Interviewer: The target is the KH-like domain of the GTPase Der from Coxiella burnetii.

Target sequence: QELTTGQLTRALEKAVAEHEPPLVKGRRIRLRYAHLGARHPLTIVVHGKQTKSLPQSYSRYLANYFRKTFNFIGVPVHIKLKTDP

Starting antibody Fv: VH: EVQLVQSGAEVKKPGASVKVSCKASGYTFTNFDIHWVRQAPGQGLEWIGGIDIFFDKTKYRQKFQGRVTMTADTSTSTVYMELSSLRSEDTAVYYCAREKEIEGFITTNSTLGVWGQGTLVTVSS VL: DVQVTQSPSSLSASVGDRVTITCRSSQSLSLGSYGDALSWYLHKPGKAPQLLIYEGSNRASGVPDRFSGSGSGTDFTLTISSLQPEDFATYYCMQGWSFPLTFGQGTKVEIK

The predicted pose of the binder on its target:
């Protein structure tokens, strides 16, 4: 079963709308889009600004949001963050 | 450097409550979960629960559900664990511990990287 | 709940000895290429526990080379290659796979 960038990004947008990332130096961390990075372990790459400052619990929140949305029961999910230029 | 400094020893009677503090420094307080682990005399380590500070959510071991409350004060970077209806078997050293910083995040992977010095709680009639 | 069981519960050893402690999980703790959700701790009376090994085999910062973790899935081993005076302590494995977090019952390493 394939996971598309569109599906993952839409889920990311809904997750962010439900709980916004924190401010860092007066500016909100912005998460822009997500795509599949690998399957073993399942890895979802999330691109944005200031992503290195994202709380570890926020990455856990995203992982759980993706697990719930796409029904990944009992599967380790890795969130990899990339900071856009 | 990352440090967790706990409040001092407590002596309580059965039926009372105790509130132990854990003050964090050296890192962004809301970025990491804090867990509580205890060791009763002659026993091993026992996880009590943990708090997700950013989302203000807690998880407790079932046997403590209803008797334990964990809270965080972001203005002082301090986590509290309150245990009520104390019994003699609650006599233990109580530790707070912060989750280890990991590269990336993998669900189903909790590790306790930094520990407080421990707080002895004695419950005696 | 995921359970982990340590063996032995205690052992006597001399300085310089090689010490091996095992930990078995009731289910796989595999994280694929990232190792396993299993960690090892050292605990001395009156001191805070200290993380030794995380993700099955990774040595925590500042932990001497004589400590190593091995194994995968359900079976794990902590090895102390040459026991030092400061290593007499109780050792615990812990699974980090799911809540409640659970520790092994501990292995007390004593001076012979």
């Amino acid at each position: 079963q394939e996971l598309t960038t569109g599906q993952l990004t839409r889920a990311l947008e809904k997750a962010v709308a439900e709980h916004e990332p924190p401010l860092v130096k007066g500016r909100r961390i912005r998460l822009r889009y997500a795509h599949l990075g690998a399957r073993h372990p399942l890895t979802i790459v999330v691109h944005g600004k200031q992503t290195k400052s994202l709380p570890q619990s926020y990455s856990r929140y995203l992982a759980n949001y993706f697990r719930k949305t796409f029904n990944f029961i009992g599967v380790p999910v890795h969130i990899k963050l990339k900071t856009d230029p | 450097e990352v440090q967790l400094v706990q409040s001092g020893a407590e002596v309580k009677k059965p039926g009372a409550s105790v509130k132990v503090s854990c003050k964090a420094s050296g890192y962004t307080f809301t970025n990491f979960d804090i867990h509580w682990v205890r060791q009763a005399p002659g026993q091993g380590l026992e996880w009590i629960g943990g708090i997700d500070i950013f989302f203000d959510k807690t998880k407790y071991r079932q046997k403590f559900q209803g008797r334990v409350t964990m809270t965080a004060d972001t203005s002082t970077s301090t986590v509290y664990m309150e245990l009520s209806s104390l019994r003699s078997e609650d006599t233990a050293v109580y530790y707070c511990a912060r989750e280890k910083e990991i590269e990336g995040f993998i669900t189903t992977n909790s590790t306790l990287g930094v520990w407080g010095q421990g707080t002895l709680v004695t419950v005696s009639s | 709940d995921v359970q982990v069981t340590q063996s032995p519960s205690s052992l006597s050893a001399s300085v310089g000895d090689r010490v091996t402690i095992t930990c078995r999980s009731s289910q796989s703790l595999s994280l694929g290429s990232y190792g396993d959700a299993l960690s090892w701790y050292l605990h001395k009376p009156g001191k805070a526990p200290q993380l030794l090994i995380y993700e099955g085999s990774n040595r925590a910062s500042g932990v001497p080379d004589r400590f190593s973790g091995s194994g995968s899935g359900t079976d794990f081993t902590l090895t102390i290659s040459s026991l030092q005076p400061e290593d007499f302590a109780t050792y615990y494995c812990m699974q980090g796979w799911s809540f409640p977090l659970t520790f092994g019952q501990g292995t007390k390493v004593e001076i012979k």

Every structure and binding effect discussed here is computed rather than measured.

Numbering each chain sequentially, what do heavy Glu101→Thr and Phe105→His do together?

Designer: The design is predicted to bind more weakly than the start. Heavy Glu101 only grazes target Gln56, but heavy Phe105 rests against target Ser59, Arg60 and Ala63, with a backbone hydrogen bond to Ile79. The variant has no reliable pose, and neither mutation can be blamed alone.

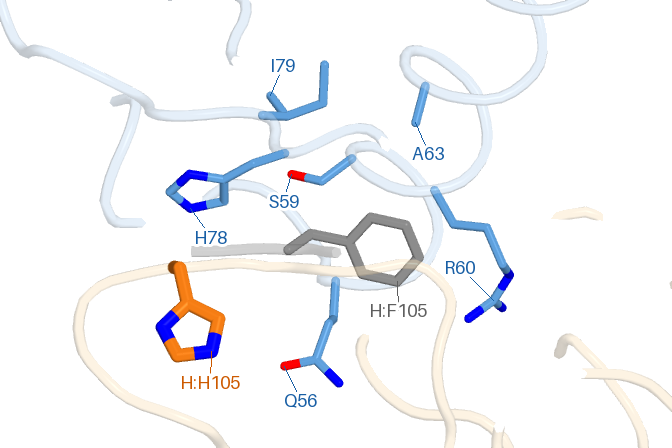
Heavy Phe105→His laid onto the earlier pose, with the old side chain gray, the new one orange, and target residues including Ser59, Arg60 and Ala63 blue. Each close-up shows one of several predicted models, with close polar atoms joined by dashes; a bond that most other predictions lack is treated as absent in the text.

Interviewer: What about heavy Phe54→Ile?

Designer: It is also predicted to bind more weakly than the start. In CDR-H2, the phenylalanine lies against target Pro22, Pro55 and Tyr58. A branched side chain may fit those rings less well, though the new pose is uncertain.

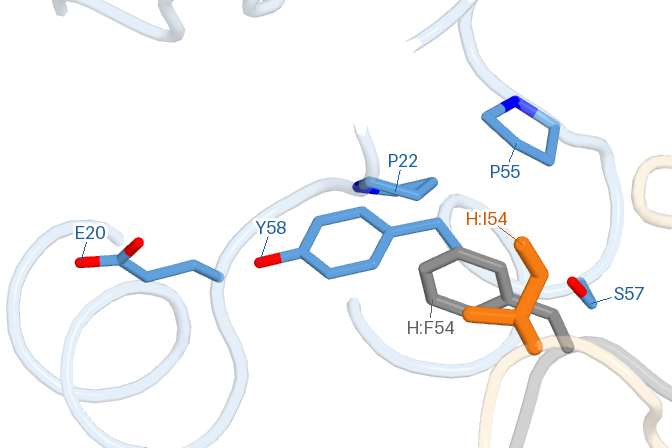
Heavy Phe54→Ile with target Pro22, Pro55 and Tyr58.

Interviewer: And heavy Ile102→Gln?

Designer: This design is predicted to bind more tightly and becomes the current lead. Either residue hydrogen-bonds to target Gln56 through the CDR-H3 backbone, so the contacts don't explain the gain.

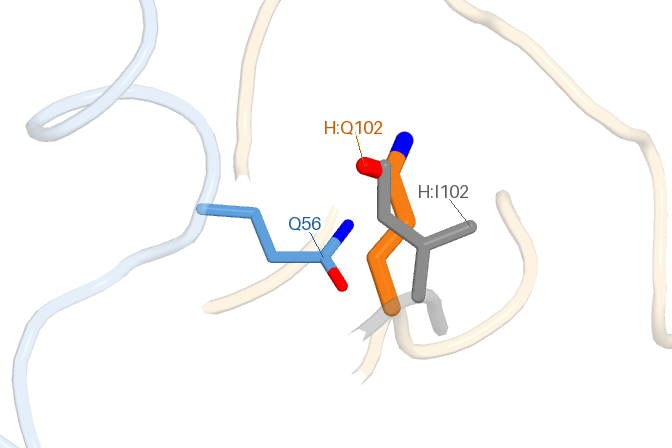
Heavy Ile102→Gln beside target Gln56.

Interviewer: With that carried forward, what does light Tyr34→Phe do?

Designer: Predicted binding is far weaker. This CDR-L1 tyrosine sits against target Pro41 and His78 and hydrogen-bonds to Thr43. Phenylalanine keeps the ring but lacks the hydroxyl, suggesting that the polar tip matters, although the variant cannot be placed reliably.

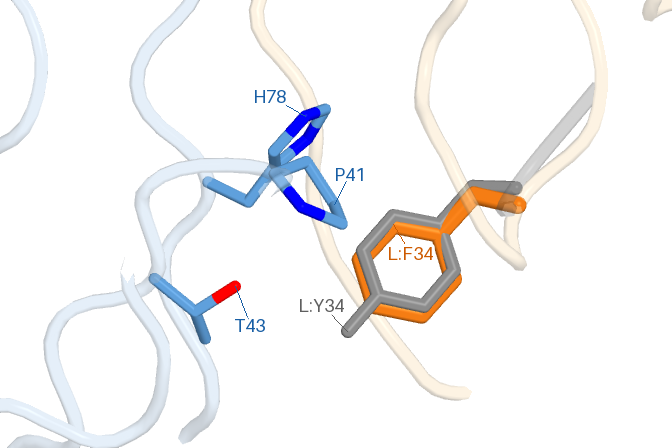
Light Tyr34→Phe with target Pro41, Thr43 and His78.

Interviewer: How does heavy Glu99→Ser fare?

Designer: It is predicted to bind much more weakly than the current lead. The glutamate, in CDR-H3, forms a salt bridge with target Arg60. No dependable pose emerges for serine, but a short, neutral side chain cannot supply that charge pairing, which probably contributes to the loss.

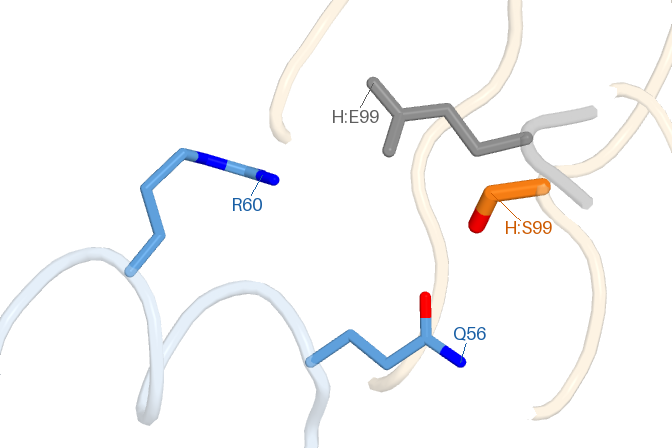
Heavy Glu99→Ser with target Gln56 and Arg60.

Interviewer: What happens with heavy Asn31→Thr?

Designer: The prediction is for far weaker binding. In CDR-H1, the asparagine leans on target Pro55, and its backbone hydrogen-bonds to the backbone of Gln56. The variant's placement is too uncertain to show what threonine disturbs.

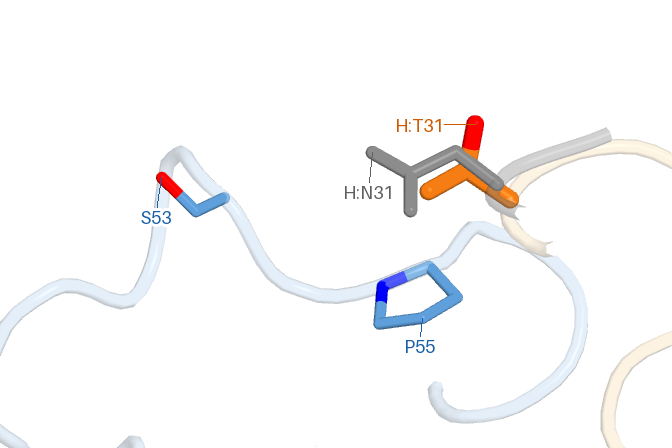
Heavy Asn31→Thr near target Ser53 and Pro55.

Interviewer: And light Tyr34→Leu?

Designer: That design is predicted to bind far more weakly. Leucine has neither the ring that meets target Pro41 and His78 nor the hydroxyl that reaches Thr43. Its pose is unresolved, but taken with phenylalanine, it suggests that hydrophobic bulk is not enough here.

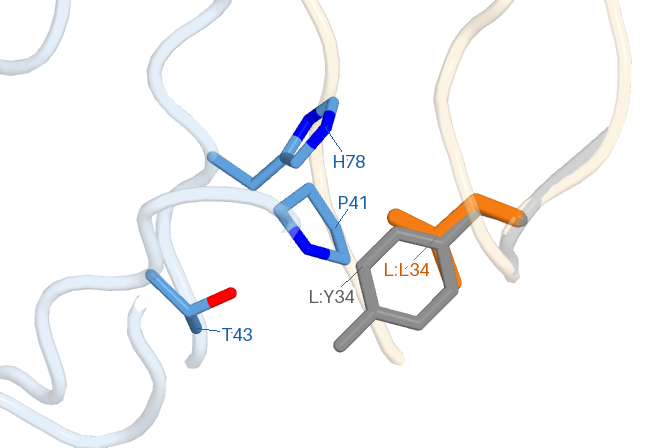
Light Tyr34→Leu with target Pro41, Thr43 and His78.

Interviewer: What does heavy Phe105→Val do?

Designer: It is predicted to bind more tightly, and this design becomes the current lead. With heavy Gln102 present, the phenylalanine only brushes target His78 and Ile79, whereas valine settles against His78. Heavy Gln102 now also lies against target Gln56 and hydrogen-bonds to Arg60. Heavy Thr107 loses a hydrogen bond to target Val77 and gains one from its backbone to Arg60. The smaller side chain may let CDR-H3 seat better.

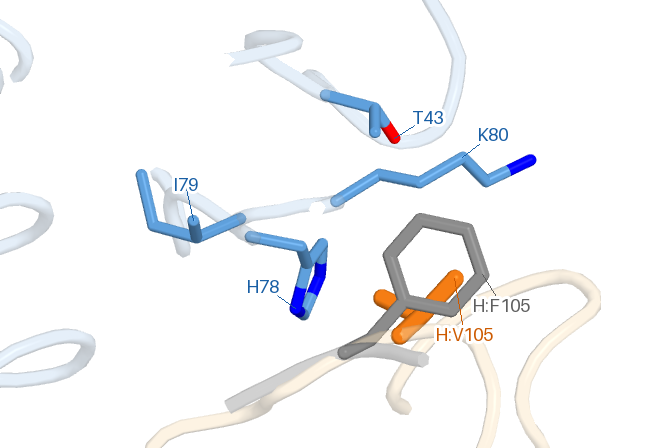
Heavy Phe105→Val with target His78, Ile79 and Lys80.

Interviewer: What about heavy Asn31→Thr together with heavy Ser110→Tyr?

Designer: This design is predicted to bind far more tightly, so both mutations join the current lead. Heavy Ser110 scarcely reaches target Arg60, while tyrosine rests against it, as aromatic rings often do with arginine. Heavy Thr31 keeps the contacts with target Pro55 and Gln56 but lacks asparagine's hydrogen bond to the Ser53 backbone. Heavy Glu99 gains packing and a hydrogen bond with target Gln56, while heavy Gln102 and Asn109 lose hydrogen bonds to target Arg60.

It is tempting to credit the tyrosine, since threonine alone fares badly. But that earlier design lacks heavy Val105, and the tyrosine never appears separately, so the gain belongs to the pair.

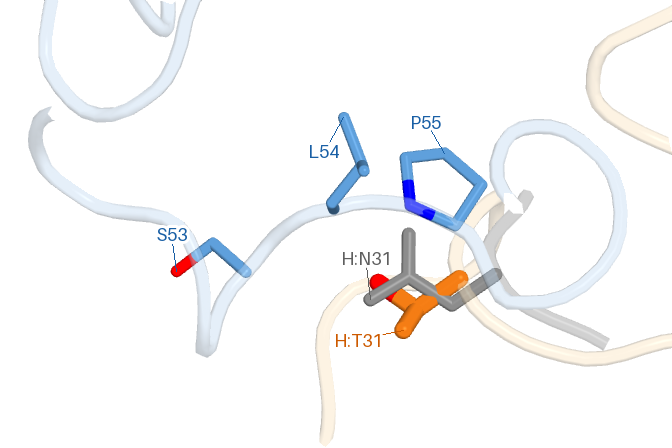
Heavy Asn31→Thr with target Ser53, Leu54 and Pro55.

Interviewer: How does heavy Phe32→Ser compare?

Designer: Binding is predicted to weaken. The CDR-H1 ring presses on target Gln56, which serine hardly reaches. Heavy Glu99 and Gln102 also stop packing there, and heavy Asp33 loses its salt bridge to target Arg60. The ring may help organize its neighbours.

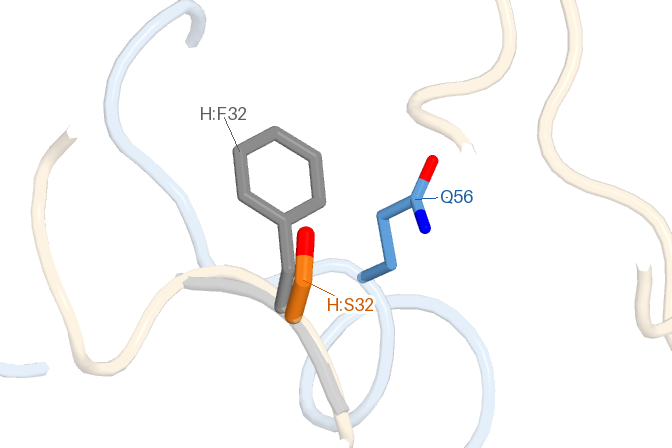
Heavy Phe32→Ser beside target Gln56.

Interviewer: And heavy Thr31→Ser?

Designer: It is predicted to bind about as tightly, and the current lead keeps threonine. Serine gives up the packing against target Pro55 but retains the backbone hydrogen bond with Gln56. Threonine's extra methyl group seems to add little.

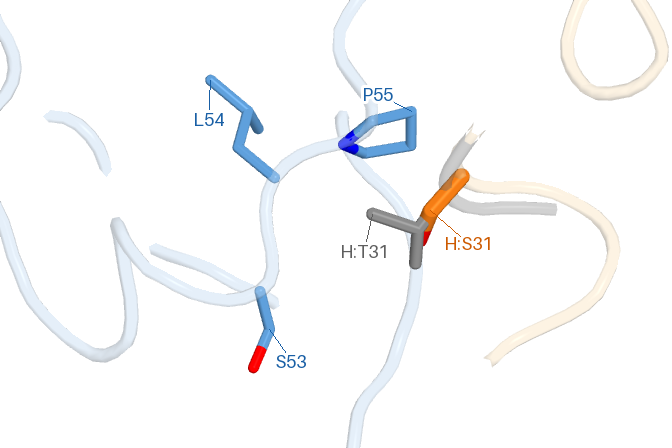
Heavy Thr31→Ser with target Ser53, Leu54 and Pro55.

Interviewer: What comes of heavy Thr107→Leu with light Ser33→Met?

Designer: Together they give weaker predicted binding. Heavy residue 107 contacts target His78 either way, and light Met33 lies against target Pro41, which serine only skims. These contacts don't explain the loss or single out either mutation. Added contact does not always improve a design.

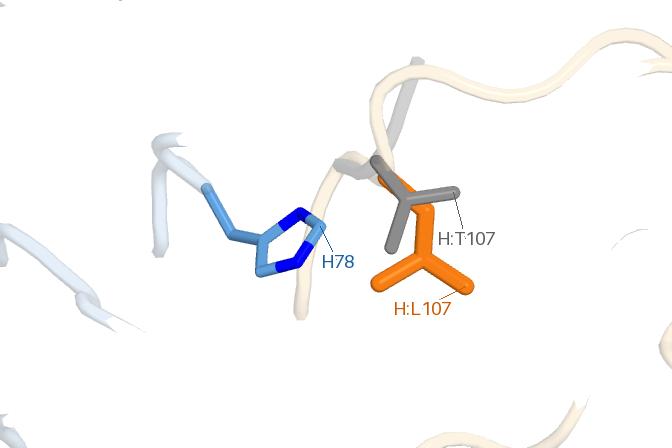
Heavy Thr107→Leu beside target His78.

Interviewer: What about heavy Asp33→Asn?

Designer: The design is predicted to bind more weakly. Aspartate forms a salt bridge with target Arg60, while asparagine makes only glancing contact with Ser57 and Arg60. Heavy Glu99 also loses its hold on target Gln56. Since the side chains are similar in size, the missing charge is the likely cause.

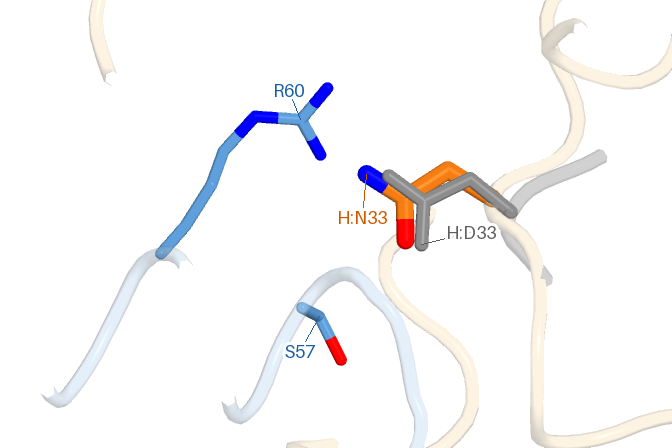
Heavy Asp33→Asn with target Ser57 and Arg60.

Interviewer: How does heavy Glu99→Asp do?

Designer: Against the current lead, it is predicted to bind more weakly. Aspartate keeps the salt bridge to target Arg60 and the hydrogen bond to Gln56, but no longer packs against Gln56. Heavy Asp33 loses its own salt bridge. New contacts from heavy Asn109 to target Arg60 and light Leu31 to target His78 apparently don't compensate. Reach seems to matter as well as charge.

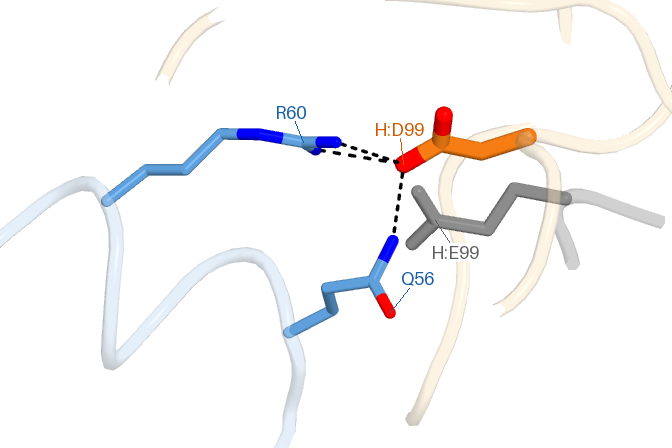
Heavy Glu99→Asp with target Gln56 and Arg60.

Interviewer: And heavy Glu101→His?

Designer: Weaker binding is predicted. Glutamate just brushes target Lys52 and Gln56, and histidine brushes only Gln56. Heavy Phe54 loses contact with target Pro21, light Tyr34 switches its hydrogen bond from target Thr43 to His78, and heavy Thr107 gains one to target Val77. Lost attraction to the lysine is possible, but such faint direct contacts settle little.

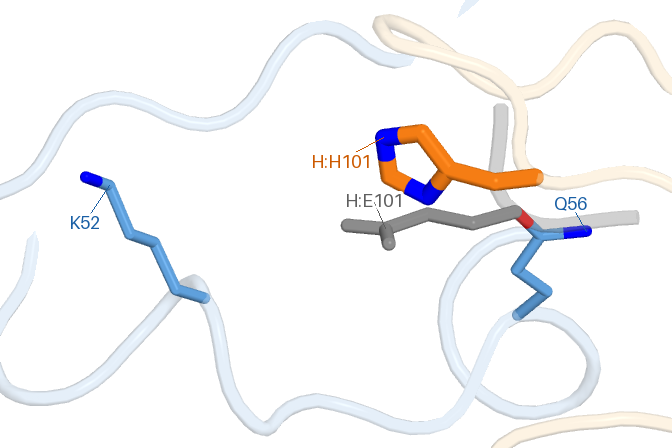
Heavy Glu101→His near target Lys52 and Gln56.

Interviewer: What does heavy Phe54→Leu do?

Designer: That design is predicted to bind more weakly. Leucine still meets target Pro22, Pro55 and Tyr58, but trades Pro21 for Ser57. Heavy Thr31 and Asp33 gain hydrogen bonds to that serine as heavy Asp52 and Phe55 lose their contacts with it, and the salt bridge from heavy Asp33 to target Arg60 disappears. With the isoleucine result, this suggests that the patch prefers a flat aromatic ring.

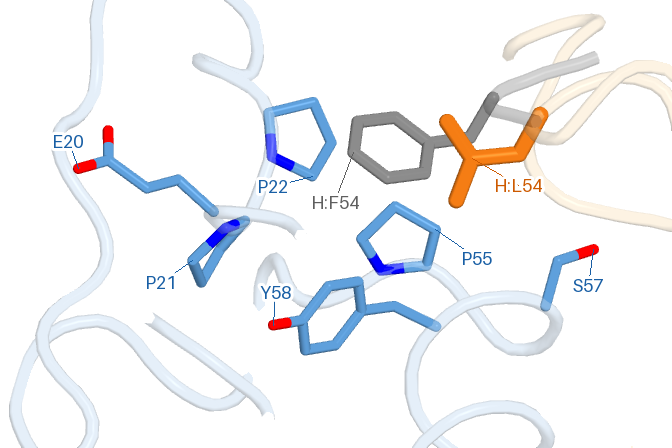
Heavy Phe54→Leu with target Pro21, Pro22, Pro55, Ser57 and Tyr58.

Interviewer: What about heavy Phe32→Pro?

Designer: It is predicted to bind far more weakly. The ring's contact with target Gln56 goes, and proline makes no lasting contact of its own. Heavy Thr31 loses its backbone hydrogen bond, heavy Asp33 its salt bridge and heavy Glu99 its packing, though heavy Thr107 gains contact with target Arg60. Proline restricts the backbone and may distort CDR-H1, which would explain a larger penalty than serine's.

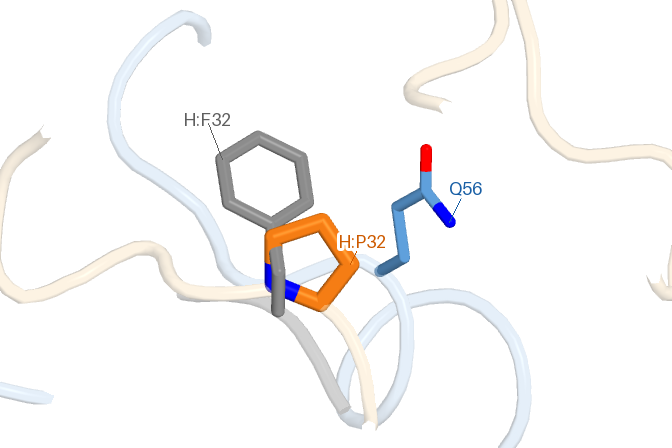
Heavy Phe32→Pro beside target Gln56.

Interviewer: And heavy Phe32→Tyr?

Designer: Predicted binding is essentially unchanged, so the current lead stands. Tyrosine lies against target Gln56 as phenylalanine does. The ring appears to be what counts, with the hydroxyl simply tolerated.

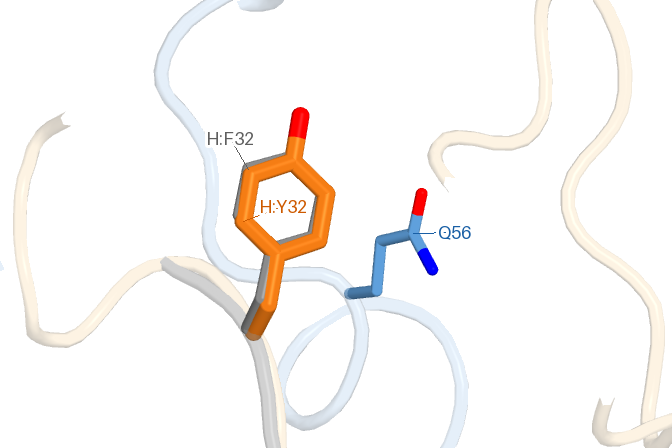
Heavy Phe32→Tyr beside target Gln56.

Interviewer: Which design is best overall?

Designer: The one carrying heavy Asn31→Thr, Ile102→Gln, Phe105→Val and Ser110→Tyr, with the light chain unchanged. It is predicted to bind far more tightly than the start, and its interface is modelled with confidence.

Its sequence is: VH: EVQLVQSGAEVKKPGASVKVSCKASGYTFTTFDIHWVRQAPGQGLEWIGGIDIFFDKTKYRQKFQGRVTMTADTSTSTVYMELSSLRSEDTAVYYCAREKEQEGVITTNYTLGVWGQGTLVTVSS VL: DVQVTQSPSSLSASVGDRVTITCRSSQSLSLGSYGDALSWYLHKPGKAPQLLIYEGSNRASGVPDRFSGSGSGTDFTLTISSLQPEDFATYYCMQGWSFPLTFGQGTKVEIK

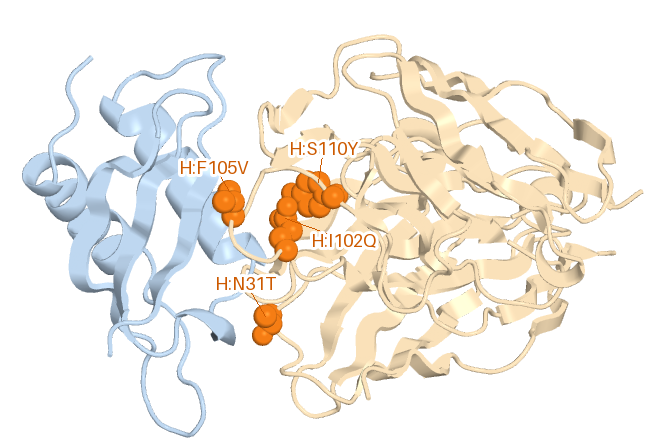
The whole final complex, with the target pale blue, the binder pale orange and the side chains that differ from the start as orange spheres.

Interviewer: What does this target want from a binder?

Designer: The predictions favor acidic side chains around target Arg60: aspartate at heavy 33 and the longer glutamate at heavy 99. Around target Gln56, they favor phenylalanine or tyrosine at heavy 32 and glutamine at heavy 102, alongside backbone hydrogen bonds from CDR-H1 and CDR-H3. Against the target's prolines and Tyr58, they favor phenylalanine at heavy 54. Near target His78, they favor a compact valine at heavy 105 and tyrosine, hydroxyl included, at light 34. Heavy Tyr110, lying on target Arg60, is favored in combination with heavy Thr31, where serine does about as well.

They argue against neutralizing either acid, shortening heavy Glu99, replacing heavy Glu101 with histidine, or removing the aromatic rings at heavy 32, heavy 54 and light 34, with proline especially costly at heavy 32. They also favor judging mutations in context, since one that weakens predicted binding alone can still belong to a much better design.